The target was signal peptidase I from the DPANN group.

Target sequence: MNKIISGNINNDIKNNPKKNGWFMGHFMNDNSPFKNSDFEIKWGNHKKGIIKPILGLNKTAKTMSILISGKVLIKFTEEKEVILSKQGDYVFWGAGIYHGSEALTDAVTLTIRWPSIPNDQELFKK

Starting nanobody, numbered sequentially like the target: QVQLQESGGGLVQTGGSLRLSCKASGRTSDIVANAWSRQAPGKQREFVASISASGGYTYYSGSVKGRFTVSRDNAKETVYLQMNDLKPEDSAVYYCAAFTTENEDAEVDDADYWGRGTQVTVSS

A model of the two together, with the target as the first chain:
């Protein structure tokens, strides 16, 4: 159904906390205008010091993470790290690249992955 | 179904060393990663270090990098935290954690199992 929809992302993700800030992609309800397989989008609210200790990768999808506010560190294997510290700073990575993150301040990120594929993630165990 | 028990805490002088152990029991084959966290009085729990199930990837908070080493002995089902060059700000209760859920968004506080903690006190 074609609709005109407006709202606030923080309200939308608060009302659906199990999606962890993901608000668009294949995982949306069939009736949602935000359901699609072309891309998925996350609005990430990060408290200072929150860290994802387990690296993950996307088998197929590409990722762009964009800083809206605050500071975050995006970590990769092989000692590569990228600090996002100014609004609009971004990092892009392709499929098969393990990554993690740490919030250096309270921060907000916008993350886009494409395409939106079920079960495309793999956690680092080795 | 996974139980974790920390040991090795105690009192040590500034500049000293301790090694913490975290013994896992139960369905330990479900573990995908382990972590160490710590909590000082009146402060939020903070991440210290993590290690993948095979030991092939480790990660450290900036405050401990270069001083602490996480390792594991899977034959003993034990994760270690070697703490060197200890400082008074390292004083805290240290908790071992285990992740058994493969969730890409999992943060340190989302660990599925936690130990009861072991006290580390660093005197000046």
């Amino acid at each position: 159904m074609n609709k005109i929809i407006s709202g606030n992302i923080n309200n939308d993700i608060k009302n659906n906390p199990k999606k962890n800030g993901w608000f668009m992609g294949h995982f949306m309800n069939d009736n949602s205008p935000f359901k699609n397989s072309d891309f998925e989008i996350k609005w990430g609210n990060h408290k200072k010091g929150i860290i994802k200790p387990i690296l993950g990768l996307n088998k197929t999808a590409k990722t762009m993470s964009i800083l809206i506010s605050g500071k975050v560190l995006i970590k990769f294997t092989e000692e590569k790290e990228v600090i996002l510290s100014k609004q609009g700073d971004y990092v892009f990575w392709g499929a098969g690249i393990y990554h993690g993150s740490e919030a250096l301040t309270d921060a907000v990120t916008l993350t886009i992955r494409w395409p939106s594929i079920p079960n495309d993630q793999e956690l680092f165990k080795k | 179904q996974v139980q974790l028990q920390e040991s090795g805490g105690g009192l040590v002088q500034t500049g000293g060393s301790l090694r913490l152990s975290c013994k896992a029991s139960g369905r330990t084959s479900d573990i995908v990663a382990n972590a160490w966290s710590r909590q000082a009085p009146g402060k939020q729990r903070e991440f210290v270090a993590s290690i993948s199930a095979s030991g092939g990837y480790t990660y450290y908070s900036g405050s401990v990098k270069g001083r602490f080493t996480v390792s594991r002995d899977n034959a003993k089902e034990t994760v270690y935290l070697q703490m060197n060059d200890l400082k008074p700000e390292d004083s805290a209760v240290y908790y071992c954690a285990a992740f058994t859920t493969e969730n890409e968004d999992a943060e340190v506080d989302d660990a599925d199992y936690w130990g009861r903690g072991t006290q580390v006190t660093v005197s000046s």

All structures and binding effects described here were computed rather than measured.

## Y57M/A106V

The binder's Tyr57, in CDR2, lay against target Leu55 and Phe124, while Ala106 in CDR3 only grazed target Ile51, Lys52 and Pro53. With Y57M/A106V built in, the binder was predicted to be a looser partner, and the starting sequence remained the parent. The mutant had no reliable pose, so the cost of losing the aromatic ring or adding a branched side chain could not be traced to contacts.

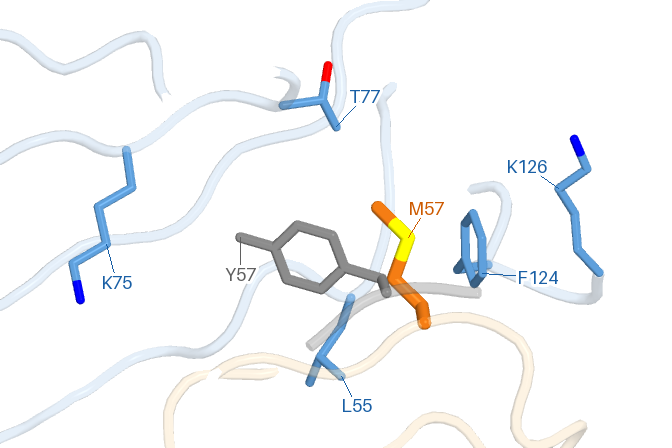
Y57M near target Leu55, Phe124 and Lys126, with the old side chain gray, the new one orange and target residues blue. Here and below, any dashes link polar atoms that lie close in one sampled model; the text goes by what most predictions agree on, which may be fewer bonds.

## V32L/E107D

Val32 in the binder's CDR1 rested on target Lys125, and Glu107 in CDR3 on target Ile50. The modeled complex suggested that V32L/E107D tightened binding, and this mutant became the parent sequence. Both new residues kept the same partners, while binder Glu102 stopped packing on target Lys125. Leucine may have covered the lysine's hydrocarbon stem better, but the contacts did not explain the gain.

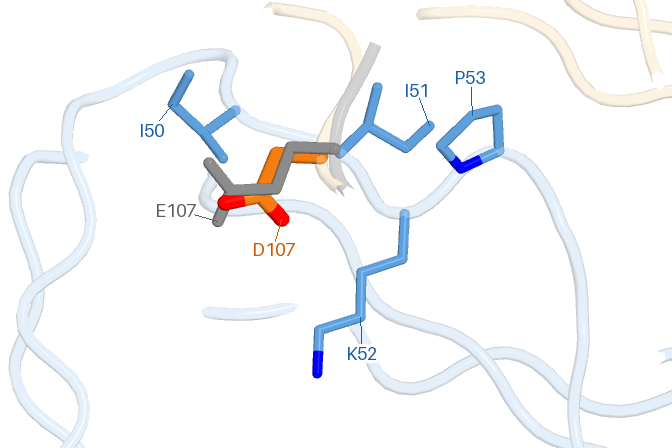
E107D beside target Ile50, Ile51, Lys52 and Pro53.

## G56D/Y57T

In the binder's CDR2, Gly56 brushed target Phe124 and Lys126, and Tyr57 leaned on target Leu55 and Phe124. G56D/Y57T rendered the binder far weaker in the prediction and was discarded. No dependable pose emerged. The loop may have needed glycine's backbone freedom, tyrosine's broad face, or both.

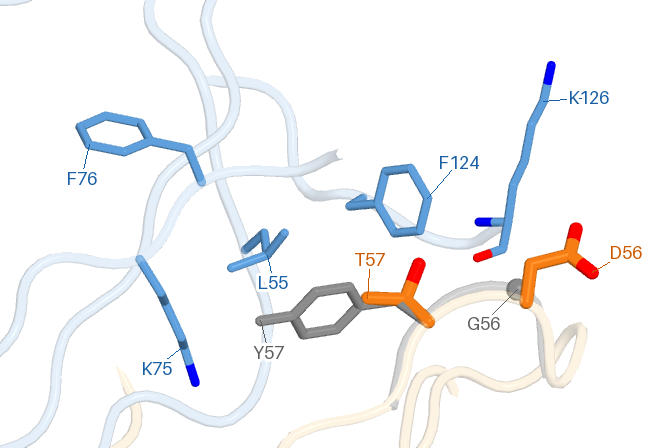
G56D/Y57T laid onto the parent's pose, near target Leu55, Phe124 and Lys126.

## S54Q/F99W

The binder's Ser54, in CDR2, touched the target's terminal Lys126 and hydrogen-bonded to its backbone. Phe99 in CDR3 covered target Pro53 and Ile54. Carrying S54Q/F99W, the binder was predicted to bind far better, and it became the parent sequence. Gln54 formed main-chain hydrogen bonds with both target Lys125 and Lys126, while Trp99 kept phenylalanine's partners. Firmer pairing with the target's tail or a larger ring on the nonpolar patch could have accounted for the gain.

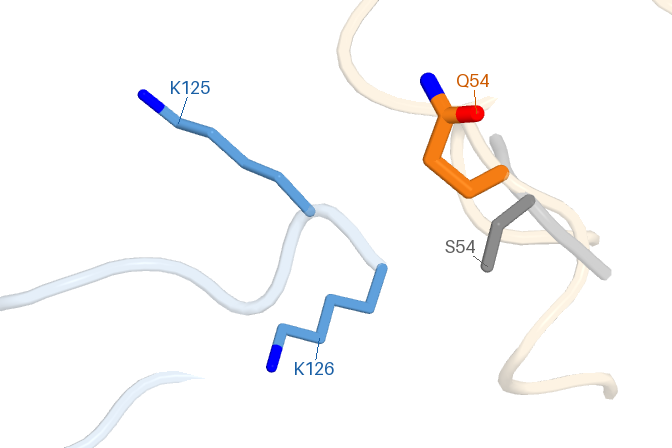
S54Q beside target Lys125 and Lys126.

## E104A/D107E

In the binder's CDR3, Glu104 formed a salt bridge with target Arg113 and touched Gln121, while Asp107 lay on target Ile50. For E104A/D107E, the computed verdict was improved binding, and both mutations were carried forward. The pose shifted. Ala104 settled against target Gly56 and Gln121, bonding to the latter through its backbone, and the restored Glu107 met target Ile51 and formed a salt bridge with Lys42. Binder Leu32 also reached target Leu123. A small residue at 104 may have allowed a closer fit that outweighed the lost ion pair.

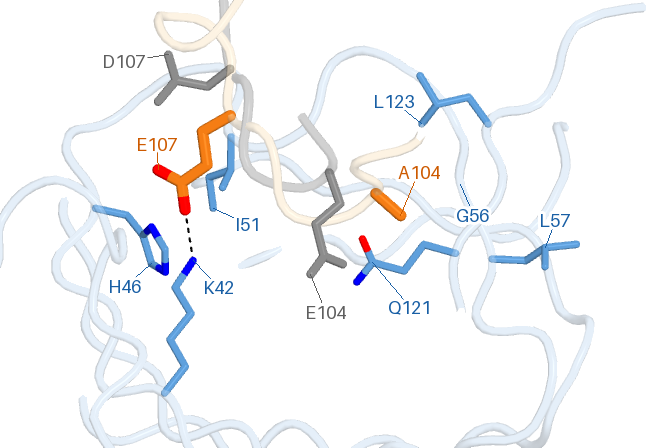
E104A/D107E among target Lys42, Ile51, Gly56 and Gln121.

## N103L/A106V

Both CDR3 residues were peripheral: Asn103 skimmed target Gln121 and Leu123, and Ala106 skimmed target Ile51 to Pro53. Once N103L/A106V was introduced, the target was expected to find the binder a much looser partner, so the parent was kept. Neither new side chain made substantial contact, and binder Trp99 lost target Ile54. Since A106V had now appeared in two unfavorable mutants, its branching may have disturbed the loop, though it was never tested alone.

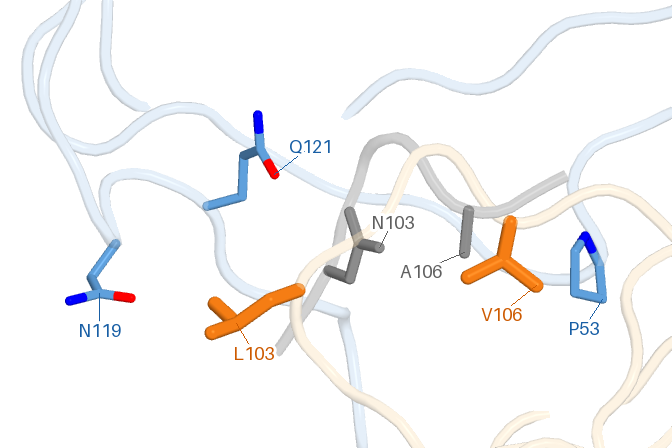
N103L/A106V near target Pro53, Asn119 and Gln121.

## L32S/S52E

The binder's Leu32 lay on target Leu123 and Lys125. Its Ser52, in CDR2, touched target Phe124 and Lys125 and hydrogen-bonded to the Lys126 backbone. Modeling indicated that L32S/S52E greatly loosened binding, and it was dropped. Ser32 made only glancing contact, and Glu52 engaged target Ile54 and Leu55 instead of the tail. Backbone bonds from binder Ser50 to target Pro53 and from binder Ala53 to target Lys125 also vanished. The grip on the tail probably relied on a nonpolar residue at 32, a compact hydroxyl at 52, or both.

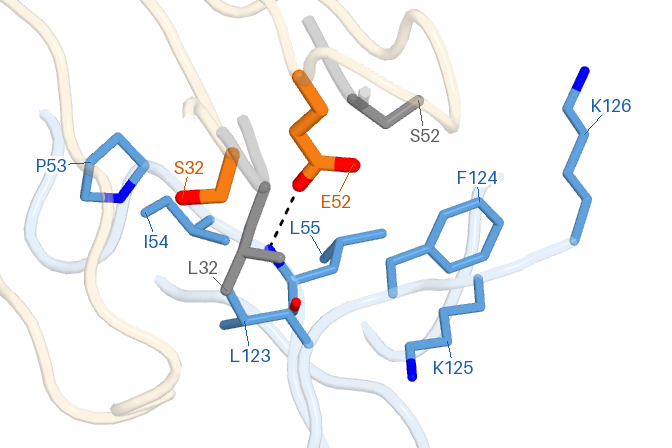
L32S/S52E near target Ile54, Leu55 and the stretch from Leu123 to Lys126.

## Q54W/D110E

The binder's Gln54 touched target Lys125 and Lys126, pairing with the Lys125 backbone, and Asp110 in CDR3 hydrogen-bonded to target Asn20. Q54W/D110E made the binder a much poorer partner in the model and was not retained. Trp54 spread across target Phe124 to Lys126 without the backbone bond, and Glu110 touched Asn20 without bonding to it. Larger side chains apparently could not make up for well-placed hydrogen bonds.

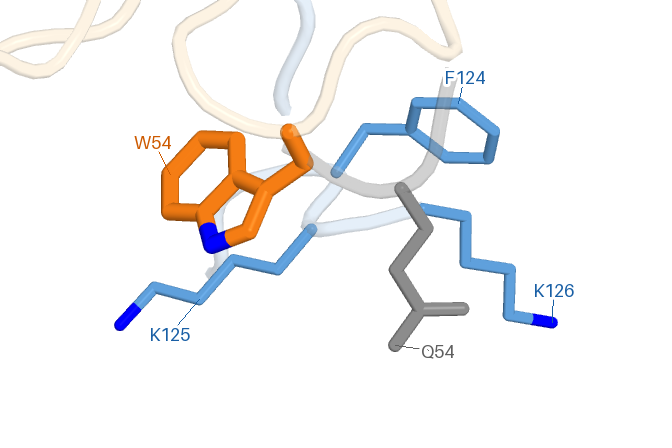
Q54W beside target Phe124, Lys125 and Lys126.

## Y59P/W99F

The binder's Tyr59, in CDR2, contacted target Ile50 and Lys75 and hydrogen-bonded to the target's Glu102. Trp99 covered target Pro53 and Ile54. With Y59P/W99F, the binder was predicted to bind better, and it became the parent sequence. Pro59 gave up tyrosine's contacts to sit on target Pro53, Phe99 kept both partners, and binder Tyr57 gained target Ile54. Compact packing around this nonpolar loop may have outweighed the lost polar contacts, which included a salt bridge from binder Asp105 to target Lys52.

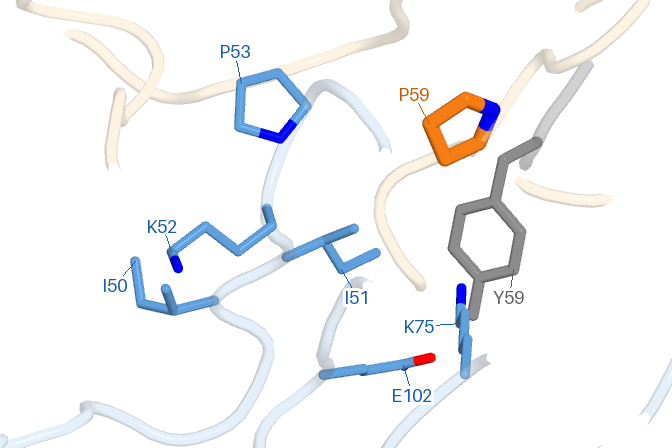
Y59P near target Ile50, Pro53, Lys75 and Glu102.

## Y57S/P59V

The binder's Tyr57 now spanned target Ile54, Leu55 and Phe124, with Pro59 on target Pro53. The computed verdict on Y57S/P59V was sharply weakened binding, and the parent stood. Ser57 kept Phe124 and formed a main-chain bond with target Lys126, but lost Ile54 and Leu55. Val59 held Pro53 and added target Ile51. Serine was probably too small to bridge the loop and the tail, although losing proline's rigidity may also have mattered.

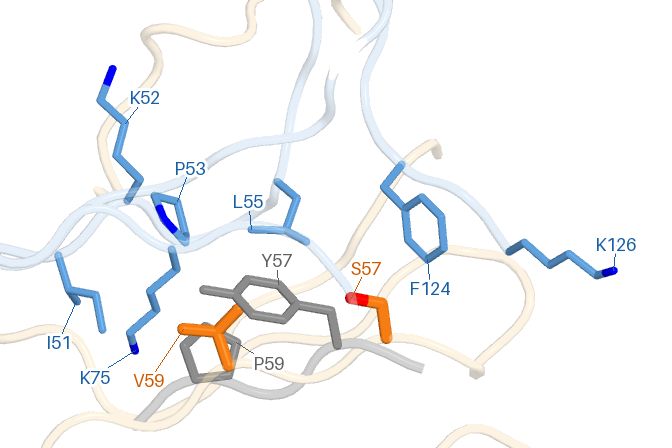
Y57S/P59V near target Ile51, Pro53, Leu55, Phe124 and Lys126.

## G56S/Y57R

The binder's Gly56 paired with the backbone of target Lys126, next to Tyr57 on target Ile54, Leu55 and Phe124. Engineering in G56S/Y57R was predicted to give the target a far looser partner, and the mutant was set aside. Ser56 kept the backbone pairing and added another bond to Lys126, whereas Arg57 lost Ile54. A flexible cation probably suited this nonpolar patch, flanked by lysines, less well than a flat ring did.

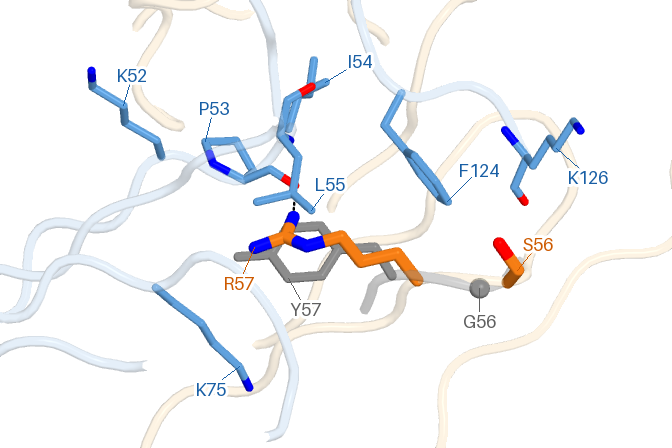
G56S/Y57R near target Ile54, Leu55, Phe124 and Lys126.

## Y57L/F99M

Two binder rings shared target Ile54, with Tyr57 also reaching target Leu55 and Phe124, and Phe99 reaching Pro53. The model suggested that Y57L/F99M loosened binding greatly, leaving the parent in place. The pose moved, Leu57 retained only Leu55, and Met99 only Pro53. Hydrophobicity alone seemed insufficient without the breadth of the rings.

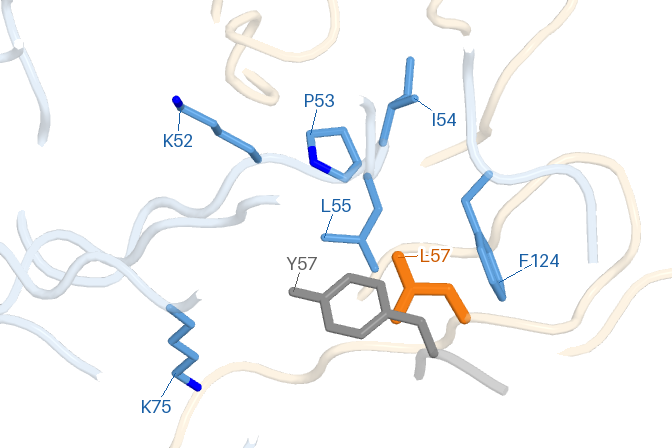
Y57L near target Ile54, Leu55 and Phe124.

## A53Y/D110S

The binder's Ala53, in CDR2, rested on target Lys125 and paired with its backbone, while Asp110 bonded to target Asn20. A53Y/D110S lowered the predicted affinity and was not kept. Tyr53 merely reproduced alanine's contacts. Ser110 had no stable partner, and binder Glu107 also lost its contact with Asn20, so release of that target residue was the likelier cause.

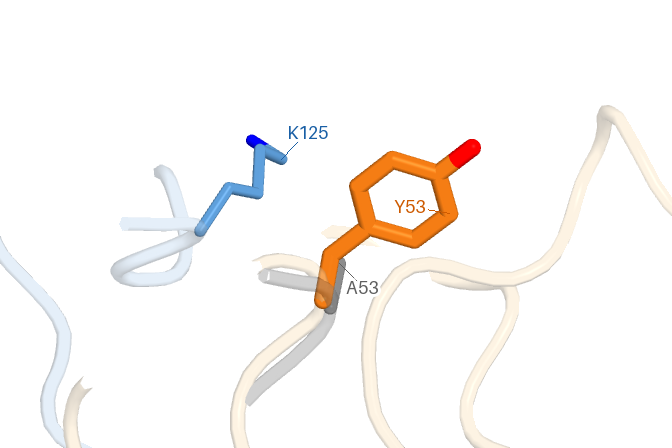
A53Y beside target Lys125.

## L32V/Y57N

The binder's Leu32 touched target Leu123 and Lys125, and Tyr57 covered target Ile54, Leu55 and Phe124. Bearing L32V/Y57N, the binder was expected to bind worse than the parent sequence, which was retained. Val32 no longer reached Leu123, and Asn57 lost Ile54. Each shorter side chain gave up one nonpolar contact, plausibly explaining the decline.

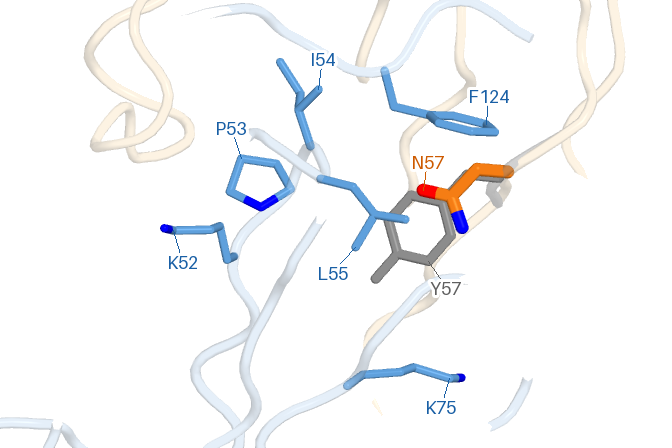
Y57N near target Ile54, Leu55 and Phe124.

## S52G/G55T

In the binder's CDR2, Ser52 touched target Lys125 and bonded to the Lys126 backbone, while Gly55 only brushed Lys126. For S52G/G55T, the prediction was much weaker binding, and the parent was unchanged. Gly52 made no lasting contact, Thr55 met target Phe124, and the pose shifted. Removing the hydroxyl probably released an anchor on the tail, and threonine may have strained the turn.

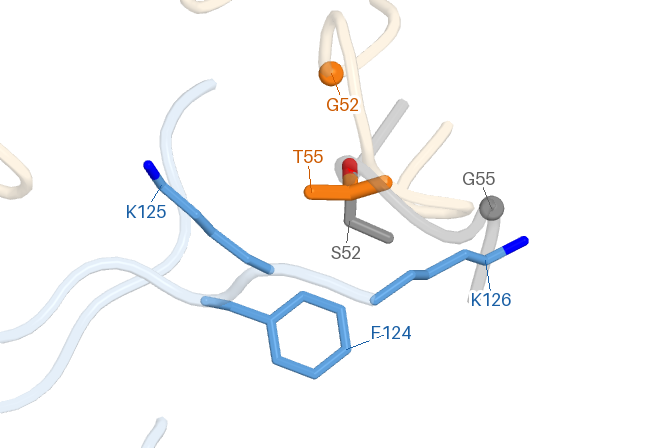
S52G/G55T near target Phe124, Lys125 and Lys126.

## F99I/D110G

The binder's Phe99 lay on target Pro53 and Ile54, and Asp110 bonded to target Asn20. With F99I/D110G installed, the binder was modeled as a far looser partner and was rejected. Ile99 kept both neighbors, but Gly110 lost Asn20. The pose shifted, breaking the bond from binder Ser50 to the target's Pro53 backbone. The ring, the aspartate or both may have held the binder in register.

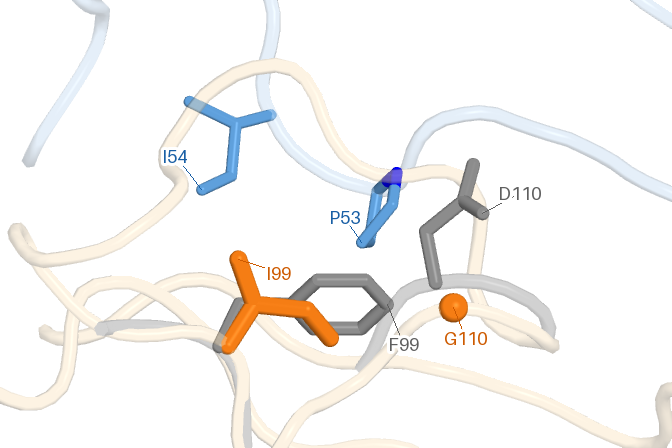
F99I/D110G near target Pro53 and Ile54, with the parent laid onto the mutant's pose.

## What the predictions favored

The best design was the mutant that introduced Y59P/W99F. It differed from the start by V32L/S54Q/Y59P/E104A, had a confidently modeled interface, and was predicted to bind far better.

Final sequence: QVQLQESGGGLVQTGGSLRLSCKASGRTSDILANAWSRQAPGKQREFVASISAQGGYTPYSGSVKGRFTVSRDNAKETVYLQMNDLKPEDSAVYYCAAFTTENADAEVDDADYWGRGTQVTVSS

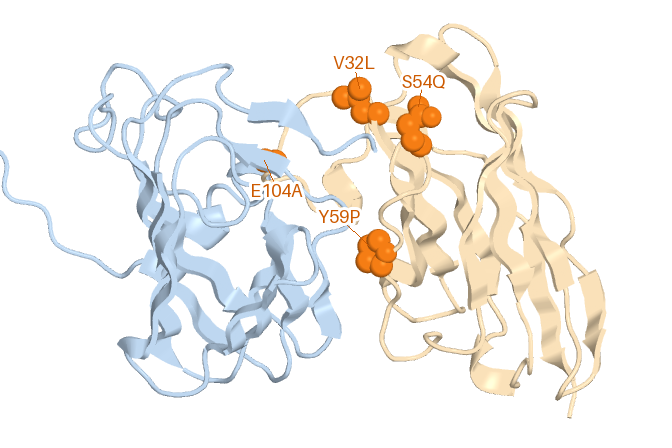
The final complex, with the target pale blue, the binder pale orange and side chains that differ from the start as orange spheres.

Because mutations came in pairs, preferences at single positions remained inferences. The predictions favored broad rings against the target's loop from Pro53 to Leu55: tyrosine at binder position 57, which also reached target Phe124, and phenylalanine or tryptophan at 99. Binder Ala33, Phe47, Ser50 and Pro59 completed this surface. Every mutant that replaced Tyr57, or made position 99 nonaromatic, fared worse.

At the target's tail, the predictions favored leucine at binder position 32, covering Leu123 and Lys125, and hydrogen bonds to the backbone from binder Ser52, Ala53, Gln54 and Gly56. In CDR3, they favored a small residue at 104 and an aspartate at 110 to bond with target Asn20, while binder Glu102 and Asp105 paired with target Lys125 and Arg113. Changes to avoid, on this computed evidence, included replacing binder Ser52, Asp110 or the CDR2 glycines, and adding tryptophan at 54 or valine at 106.